Interviewer: What surface of the target does this nanobody cover?

Designer: A helix and neighbouring strands of the ribosomal processing cysteine protease Prp from an Oscillospiraceae bacterium, mixing hydrophobic and acidic side chains. All structures and binding effects here come from prediction, not laboratory measurement.

Interviewer: The target sequence is: MITAVFYKKGSDFSGFRVSGHAGYDDHGFDIVCASVSSAVELTADLITDSFKFKAETEVADNAVTLKIAEISEENQKTASKIIEGLKVHLDFLGKSFERTIKTKISEV

The starting nanobody, numbered sequentially rather than by an antibody scheme, is: QVQLQESGGGLVQAGGSLRLSCAASGSNIYNLRYGWYRQAPGKQREFVAISGVFYDSFAGSVKGRFTISRDNAKNTVYLQMNSLEPEDTAVYYCNVRRLALDYWGQGTQVTVSA

Here is the predicted structure of the unmutated complex.
């Protein structure tokens, strides 16, 4: 099961941690892991490469953590919307593939 | 800004094994996805393997013979090649993709003799 924790500071999303393990061969379960990886990669690249927002990104075995660093209040709202997009996407994906993805919010 | 350096290529007899390494260096490295590609003389470069954070994937021709692993603390990816065949002879390239940019190593030669 993949677990996605979304960090929220007040009304704004400030980061996420996506972690977990799924099947790793050409079986159909790999499509969930591939889909999550693609969405997380896009989100991280949008934040860091496209918008060039300052963020701390850590990659570990079966886990990615991204936390927005000190950026302007205006840019924090934009980053929050990008991160919200990831959450909504993973919520929808978890409905399509039952018992594969769990999302939750952690107040910080 | 990311530089990739492959190593571990060489000459091996059919049925043998080789382990390729790709070390990433540069500033602000958080590579989420590493790839291995290969190019034989006179042919187009072809996909071999990908290592993502949550998945690995292989070309059909190497599945079951090749494995991939990564050491995120060292920003290094490894390709373990077993049961090598002459058709695996190629220059092997490491790749890292960031949104609009591809980073490629210089390649390492693998030669498999009958």
């Amino acid at each position: 099961m993949i677990t996605a924790v979304f960090y929220k500071k007040g009304s704004d999303f400030s980061g996420f941690r996506v972690s977990g393990h799924a099947g790793y061969d050409d079986h159909g379960f790999d499509i969930v892991c591939a889909s999550v990886s693609s969405a997380v990669e896009l989100t991280a690249d949008l934040i860091t490469d496209s918008f060039k927002f300052k963020a701390e990104t850590e990659v570990a075995d079966n886990a990615v953590t991204l936390k927005i660093a000190e950026i302007s209040e205006e840019n924090q709202k934009t980053a929050s919307k990008i991160i919200e997009g990831l959450k909504v996407h993973l919520d929808f994906l978890g409905k399509s593939f039952e018992r594969t993805i769990k999302t939750k919010i952690s107040e910080v | 800004q990311v530089q990739l350096q492959e190593s571990g290529g060489g000459l091996v007899q059919a049925g043998g094994s080789l382990r390729l390494s790709c070390a990433a260096s540069g500033s602000n490295i958080y590579n989420l996805r590493y790839g291995w590609y290969r190019q034989a003389p006179g042919k187009q470069r072809e996909f071999v393997a990908i290592s993502g954070v949550f998945y690995d994937s292989f070309a059909g021709s190497v599945k079951g013979r090749f494995t991939i692993s990564r050491d995120n603390a060292k920003n290094t990816v490894y390709l373990q090649m077993n049961s090598l065949e002459p058709e695996d002879t190629a220059v092997y390239y490491c790749n890292v993709r960031r949104l609009a940019l591809d980073y490629w190593g210089q390649g390492t030669q693998v030669t498999v003799s009958a």

Each round alters the binder's parent sequence, the best so far. What does Arg33Ile/Val53Thr/Leu99Phe do?

Designer: Arg33 touches target Glu41, Val53 target Asn62, Ala63 and Val64, and Leu99 target Asp45. The variant scores far below the parent. No reliable pose emerges, so the cause is unclear.

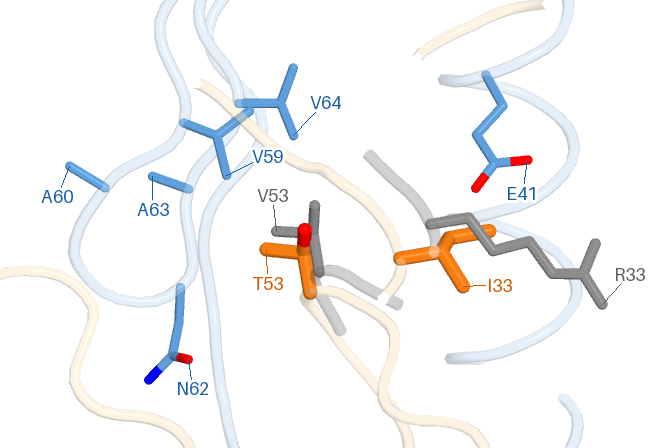
Val53Thr and Arg33Ile near target Glu41 and Val64, with old side chains gray, new ones orange and target residues blue. Only one of the repeated predictions is pictured each time, with dashes for its possible hydrogen bonds; the description keeps to bonds found in a majority of the models.

Interviewer: And Asn31Ile/Arg33His/Ser57Asp?

Designer: Asn31 grazes target Val59, Arg33 meets target Glu41, and Ser57 has no lasting contact. Predicted binding is about unchanged, so the parent stays. His33 hydrogen-bonds to Glu41, suggesting another polar residue can serve here.

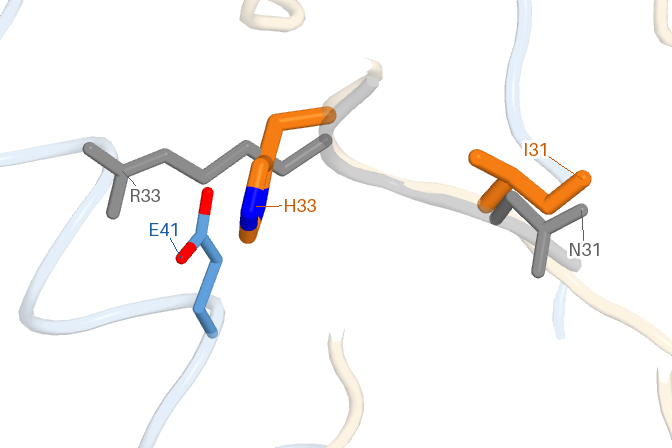
Arg33His and Asn31Ile with target Glu41.

Interviewer: What about Phe54Tyr/Arg98Leu?

Designer: Phe54, in CDR2, nestles among target residues including Val18, Cys33, Val36 and Val64. Arg98, in CDR3, forms salt bridges with target Asp45 and Asp49. The pair is predicted to impair binding severely, leaving no dependable pose. Burying a hydroxyl or losing the charge could be responsible.

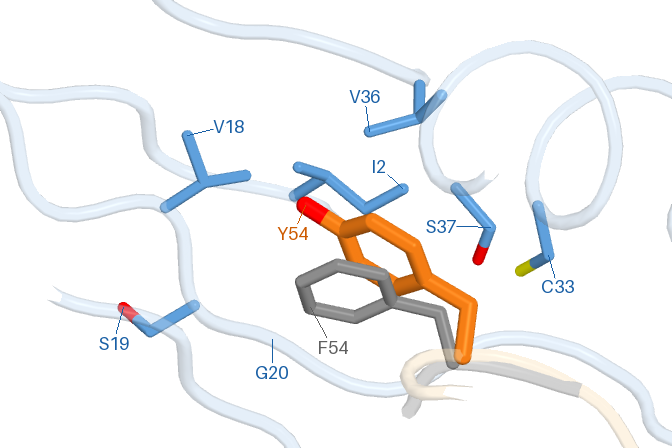
Phe54Tyr laid onto the earlier pose, near target Val18, Cys33 and Val36.

Interviewer: Does Phe54Trp/Arg98Gly differ?

Designer: It replaces the same pocket ring and salt bridges, and is expected to be a much weaker binder. Trp54 still fits, hydrogen-bonding to target Gly20's backbone, but Gly98 hardly reaches target Asp49, and binder Leu99 loses its backbone bond. CDR3's grip probably suffers.

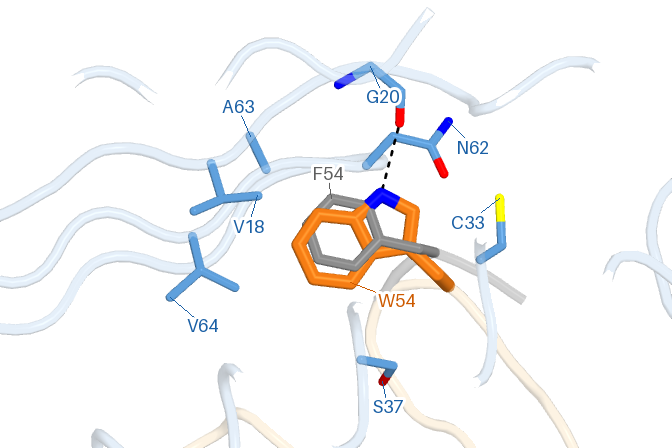
Phe54Trp among target Val18, Gly20 and Cys33.

Interviewer: How about Tyr55Phe/Arg98His?

Designer: Tyr55 rests on target Ala34, while Arg98 pairs with the aspartates. This scores far below the parent, without a trustworthy pose. Histidine, shorter and mostly neutral, may be a poor substitute for arginine.

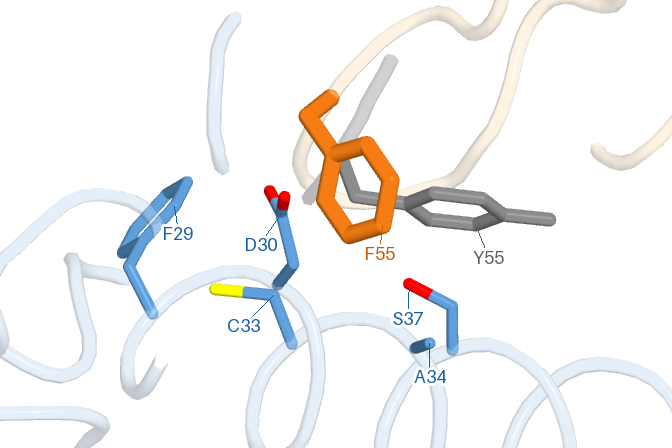
Tyr55Phe near target Asp30 and Ala34.

Interviewer: And Tyr55Leu/Leu99Arg?

Designer: Tyr55 covers target Ala34, and Leu99 touches target Asp45, bonding through its backbone. Predicted binding drops sharply, and the pose is uncertain. Adding positive charge near the acids evidently guarantees nothing.

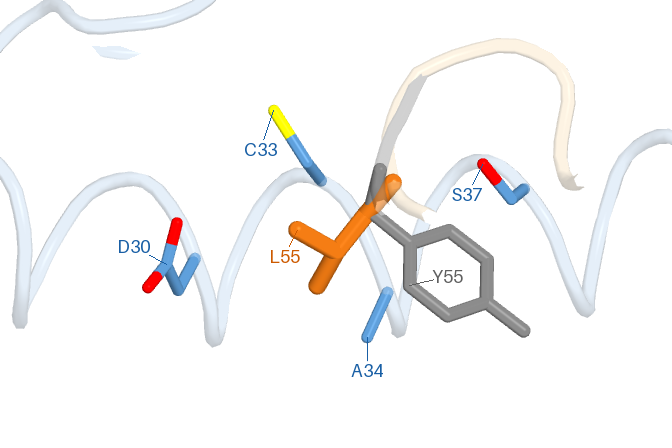
Tyr55Leu near target Cys33 and Ala34.

Interviewer: What happens with Val53Glu/Phe54Glu?

Designer: Both original residues lie against target Asn62, Ala63 and Val64. A far weaker binder is expected, with no convincing pose. Burying carboxylates in a largely hydrophobic pocket is probably costly.

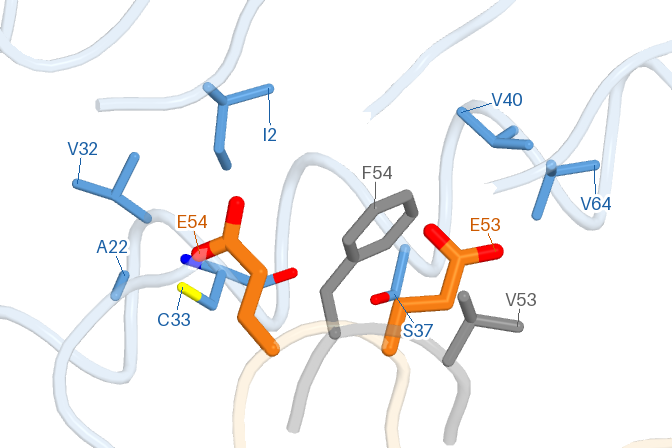
Phe54Glu and Val53Glu laid onto the earlier pose, near target Cys33, Val40 and Val64.

Interviewer: What of Arg98Tyr/Leu99Phe?

Designer: Both positions contact target Asp45, and Arg98 also reaches target Asp49. The replacements are predicted to impair binding greatly. The pose is unresolved, but neutral rings cannot supply salt bridges.

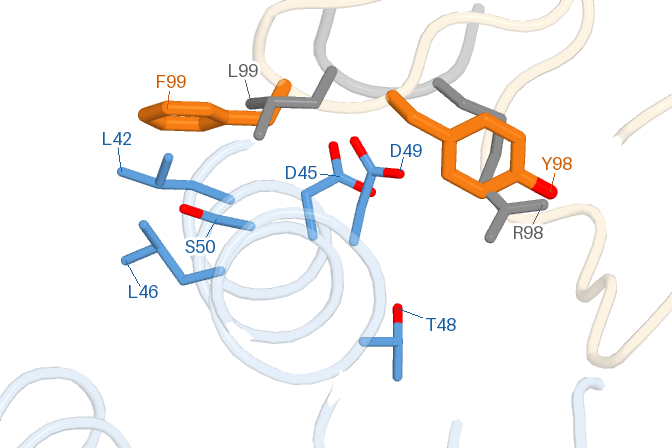
Leu99Phe and Arg98Tyr near target Asp45 and Asp49.

Interviewer: And Val53Met/Leu99Trp?

Designer: Val53 sits by target Val64, and Leu99 by target Asp45. This scores far below the parent, which remains the starting sequence. No credible pose appears, though both larger side chains could cause crowding.

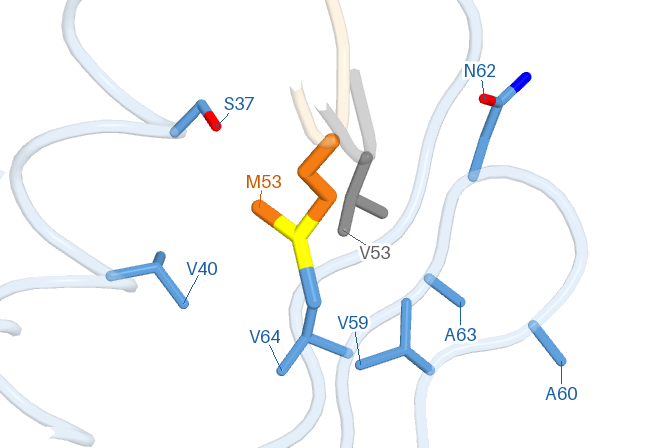
Val53Met near target Asn62, Ala63 and Val64.

Interviewer: What does Ile29Thr/Asn31Ile/Gly52Leu do?

Designer: Ile29 and Gly52 make no steady contact, and Asn31 only brushes target Val59. The trio is predicted to improve binding and becomes the parent. Leu52 reaches target Ser37, while binder Phe54 gains target Gly20 and binder Tyr55 gains target Asp30 and Cys33. Leucine may fill a gap and settle CDR2, though its effect is not isolated.

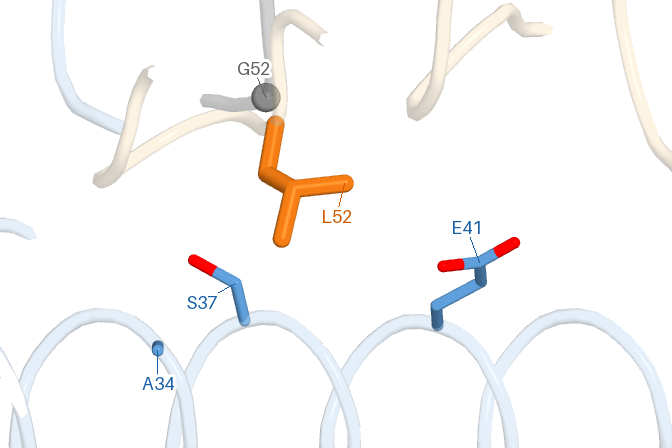
Gly52Leu near target Ala34, Ser37 and Glu41.

Interviewer: How does Phe58Val/Leu99Gly fare?

Designer: Phe58 has no stable contact, while Leu99 now lies against target Asp45, Asp49 and Ser50. The variant scores above the parent and is carried forward. Gly99's backbone bonds to both aspartates, although binder Arg98 loses its Asp45 bridge. Shedding bulk may let the backbone approach, but Val58 could also contribute.

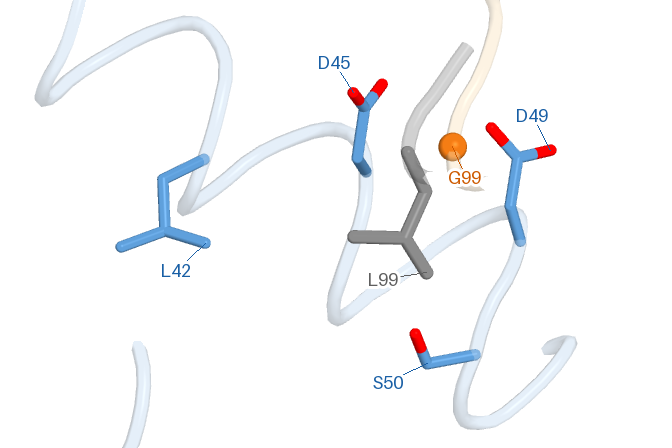
Leu99Gly near target Asp45, Asp49 and Ser50.

Interviewer: And Tyr30Thr/Phe54Ile?

Designer: Tyr30, in CDR1, touches target Ala44, Thr48 and Thr57, and Phe54 fills its pocket. The result is expected to be a much weaker binder. Thr30 loses Ala44 and Thr48, and Ile54 no longer reaches target Val18 or Ser19. These smaller residues probably leave space unfilled.

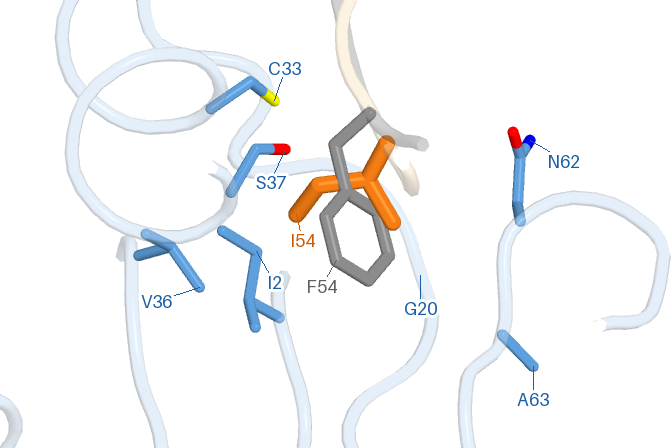
Phe54Ile among target Ile2, Cys33 and Val36.

Interviewer: What about Leu52Phe/Arg98Gly?

Designer: Leu52 touches target Ser37, and Arg98 pairs with target Asp49. This scores far below the parent. Phe52 keeps the Ser37 contact, but the salt bridge and both backbone bonds of binder Gly99 vanish, making CDR3 the likelier cause.

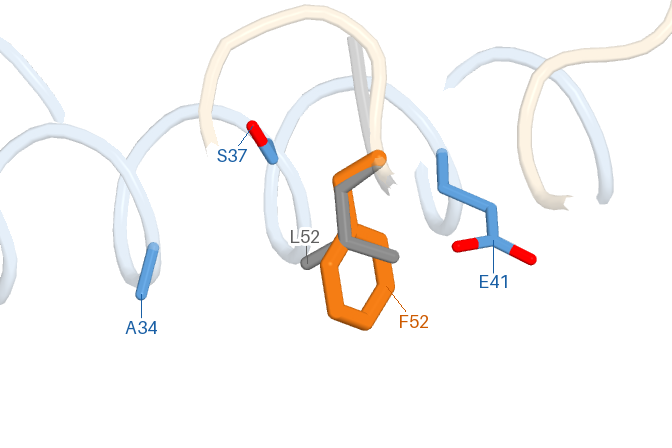
Leu52Phe near target Ala34 and Ser37.

Interviewer: And Tyr30Leu/Phe54Met/Arg98Lys?

Designer: These replace the ring on target Ala44 and Thr48, the pocket ring, and target Asp49's partner. They are predicted to impair binding. Lys98 bridges both aspartates, but Leu30 leaves Ala44 and Thr48, and Met54 loses target Cys33 and Val36. Keeping the charge apparently cannot offset the lost packing.

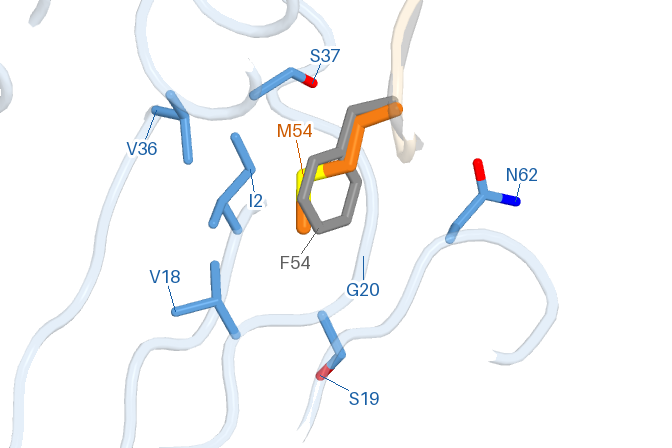
Phe54Met among target Val18, Ser19 and Asn62.

Interviewer: What comes of Arg33Thr/Leu101Arg?

Designer: Arg33 now forms a salt bridge with target Glu41, and Leu101 has no regular partner. The variant scores level with the parent and is not kept. Thr33 hydrogen-bonds to Glu41, and binder Arg97 takes up the salt bridge, perhaps compensating.

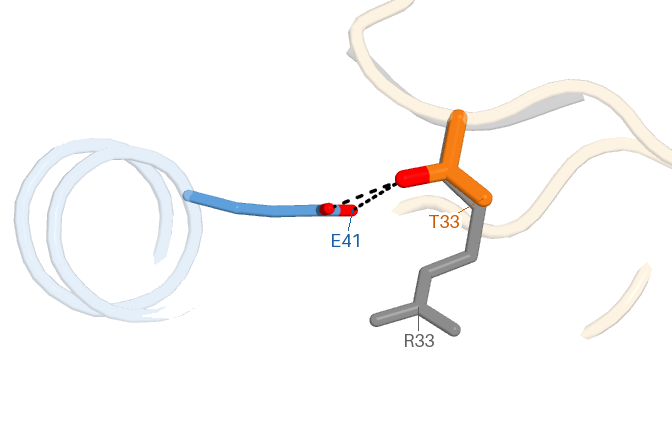
Arg33Thr beside target Glu41.

Interviewer: And Arg33Thr/Ala100Phe?

Designer: Arg33 pairs with target Glu41, while Ala100 makes no sustained contact. This is expected to be a stronger binder and is kept. Thr33 again bonds to Glu41, and Phe100 lies on target Leu42, Asp45 and Leu46. Since the previous Thr33 variant was neutral, covering those leucines probably drives the gain.

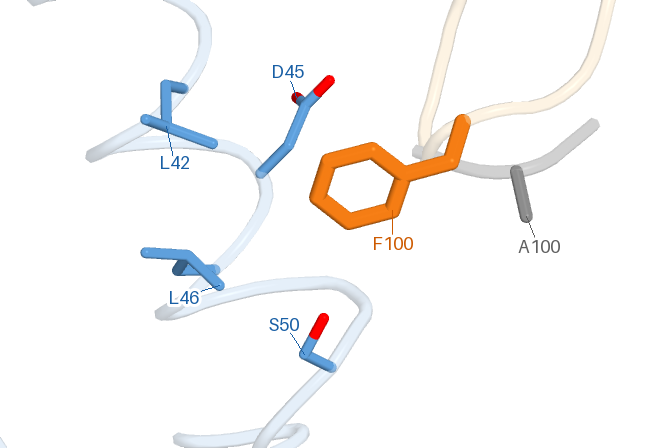
Ala100Phe near target Leu42, Asp45 and Leu46.

Interviewer: Which design is best overall?

Designer: That one, carrying Ile29Thr/Asn31Ile/Arg33Thr/Gly52Leu/Phe58Val/Leu99Gly/Ala100Phe. It scores far above the start, with a confidently predicted interface: QVQLQESGGGLVQAGGSLRLSCAASGSNTYILTYGWYRQAPGKQREFVAISLVFYDSVAGSVKGRFTISRDNAKNTVYLQMNSLEPEDTAVYYCNVRRGFLDYWGQGTQVTVSA

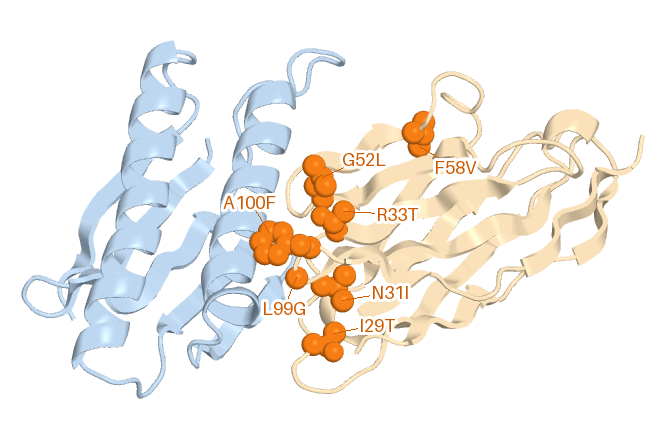
The final complex, with the target pale blue, the binder pale orange and changed side chains as orange spheres.

Interviewer: What does this target want from a binder?

Designer: The predictions favor Phe54 in the pocket around target Val18, Cys33 and Val36, flanked by Leu52, Val53 and Tyr55. In CDR1, they favor Tyr30 against target Ala44 and Thr48, and a polar residue at 33 for target Glu41. Binder Leu32 and Asn72, never varied, contact target Val59. In CDR3, they favor a positive charge at 98 for target Asp49, glycine at 99 bonding to target Asp45, and an aromatic ring at 100 over target Leu42 and Leu46.

They argue against acids at binder positions 53 and 54, smaller residues at 30 and 54, a neutral 98 and extra bulk at 99. Because the replacements came in groups, each preference remains an inference.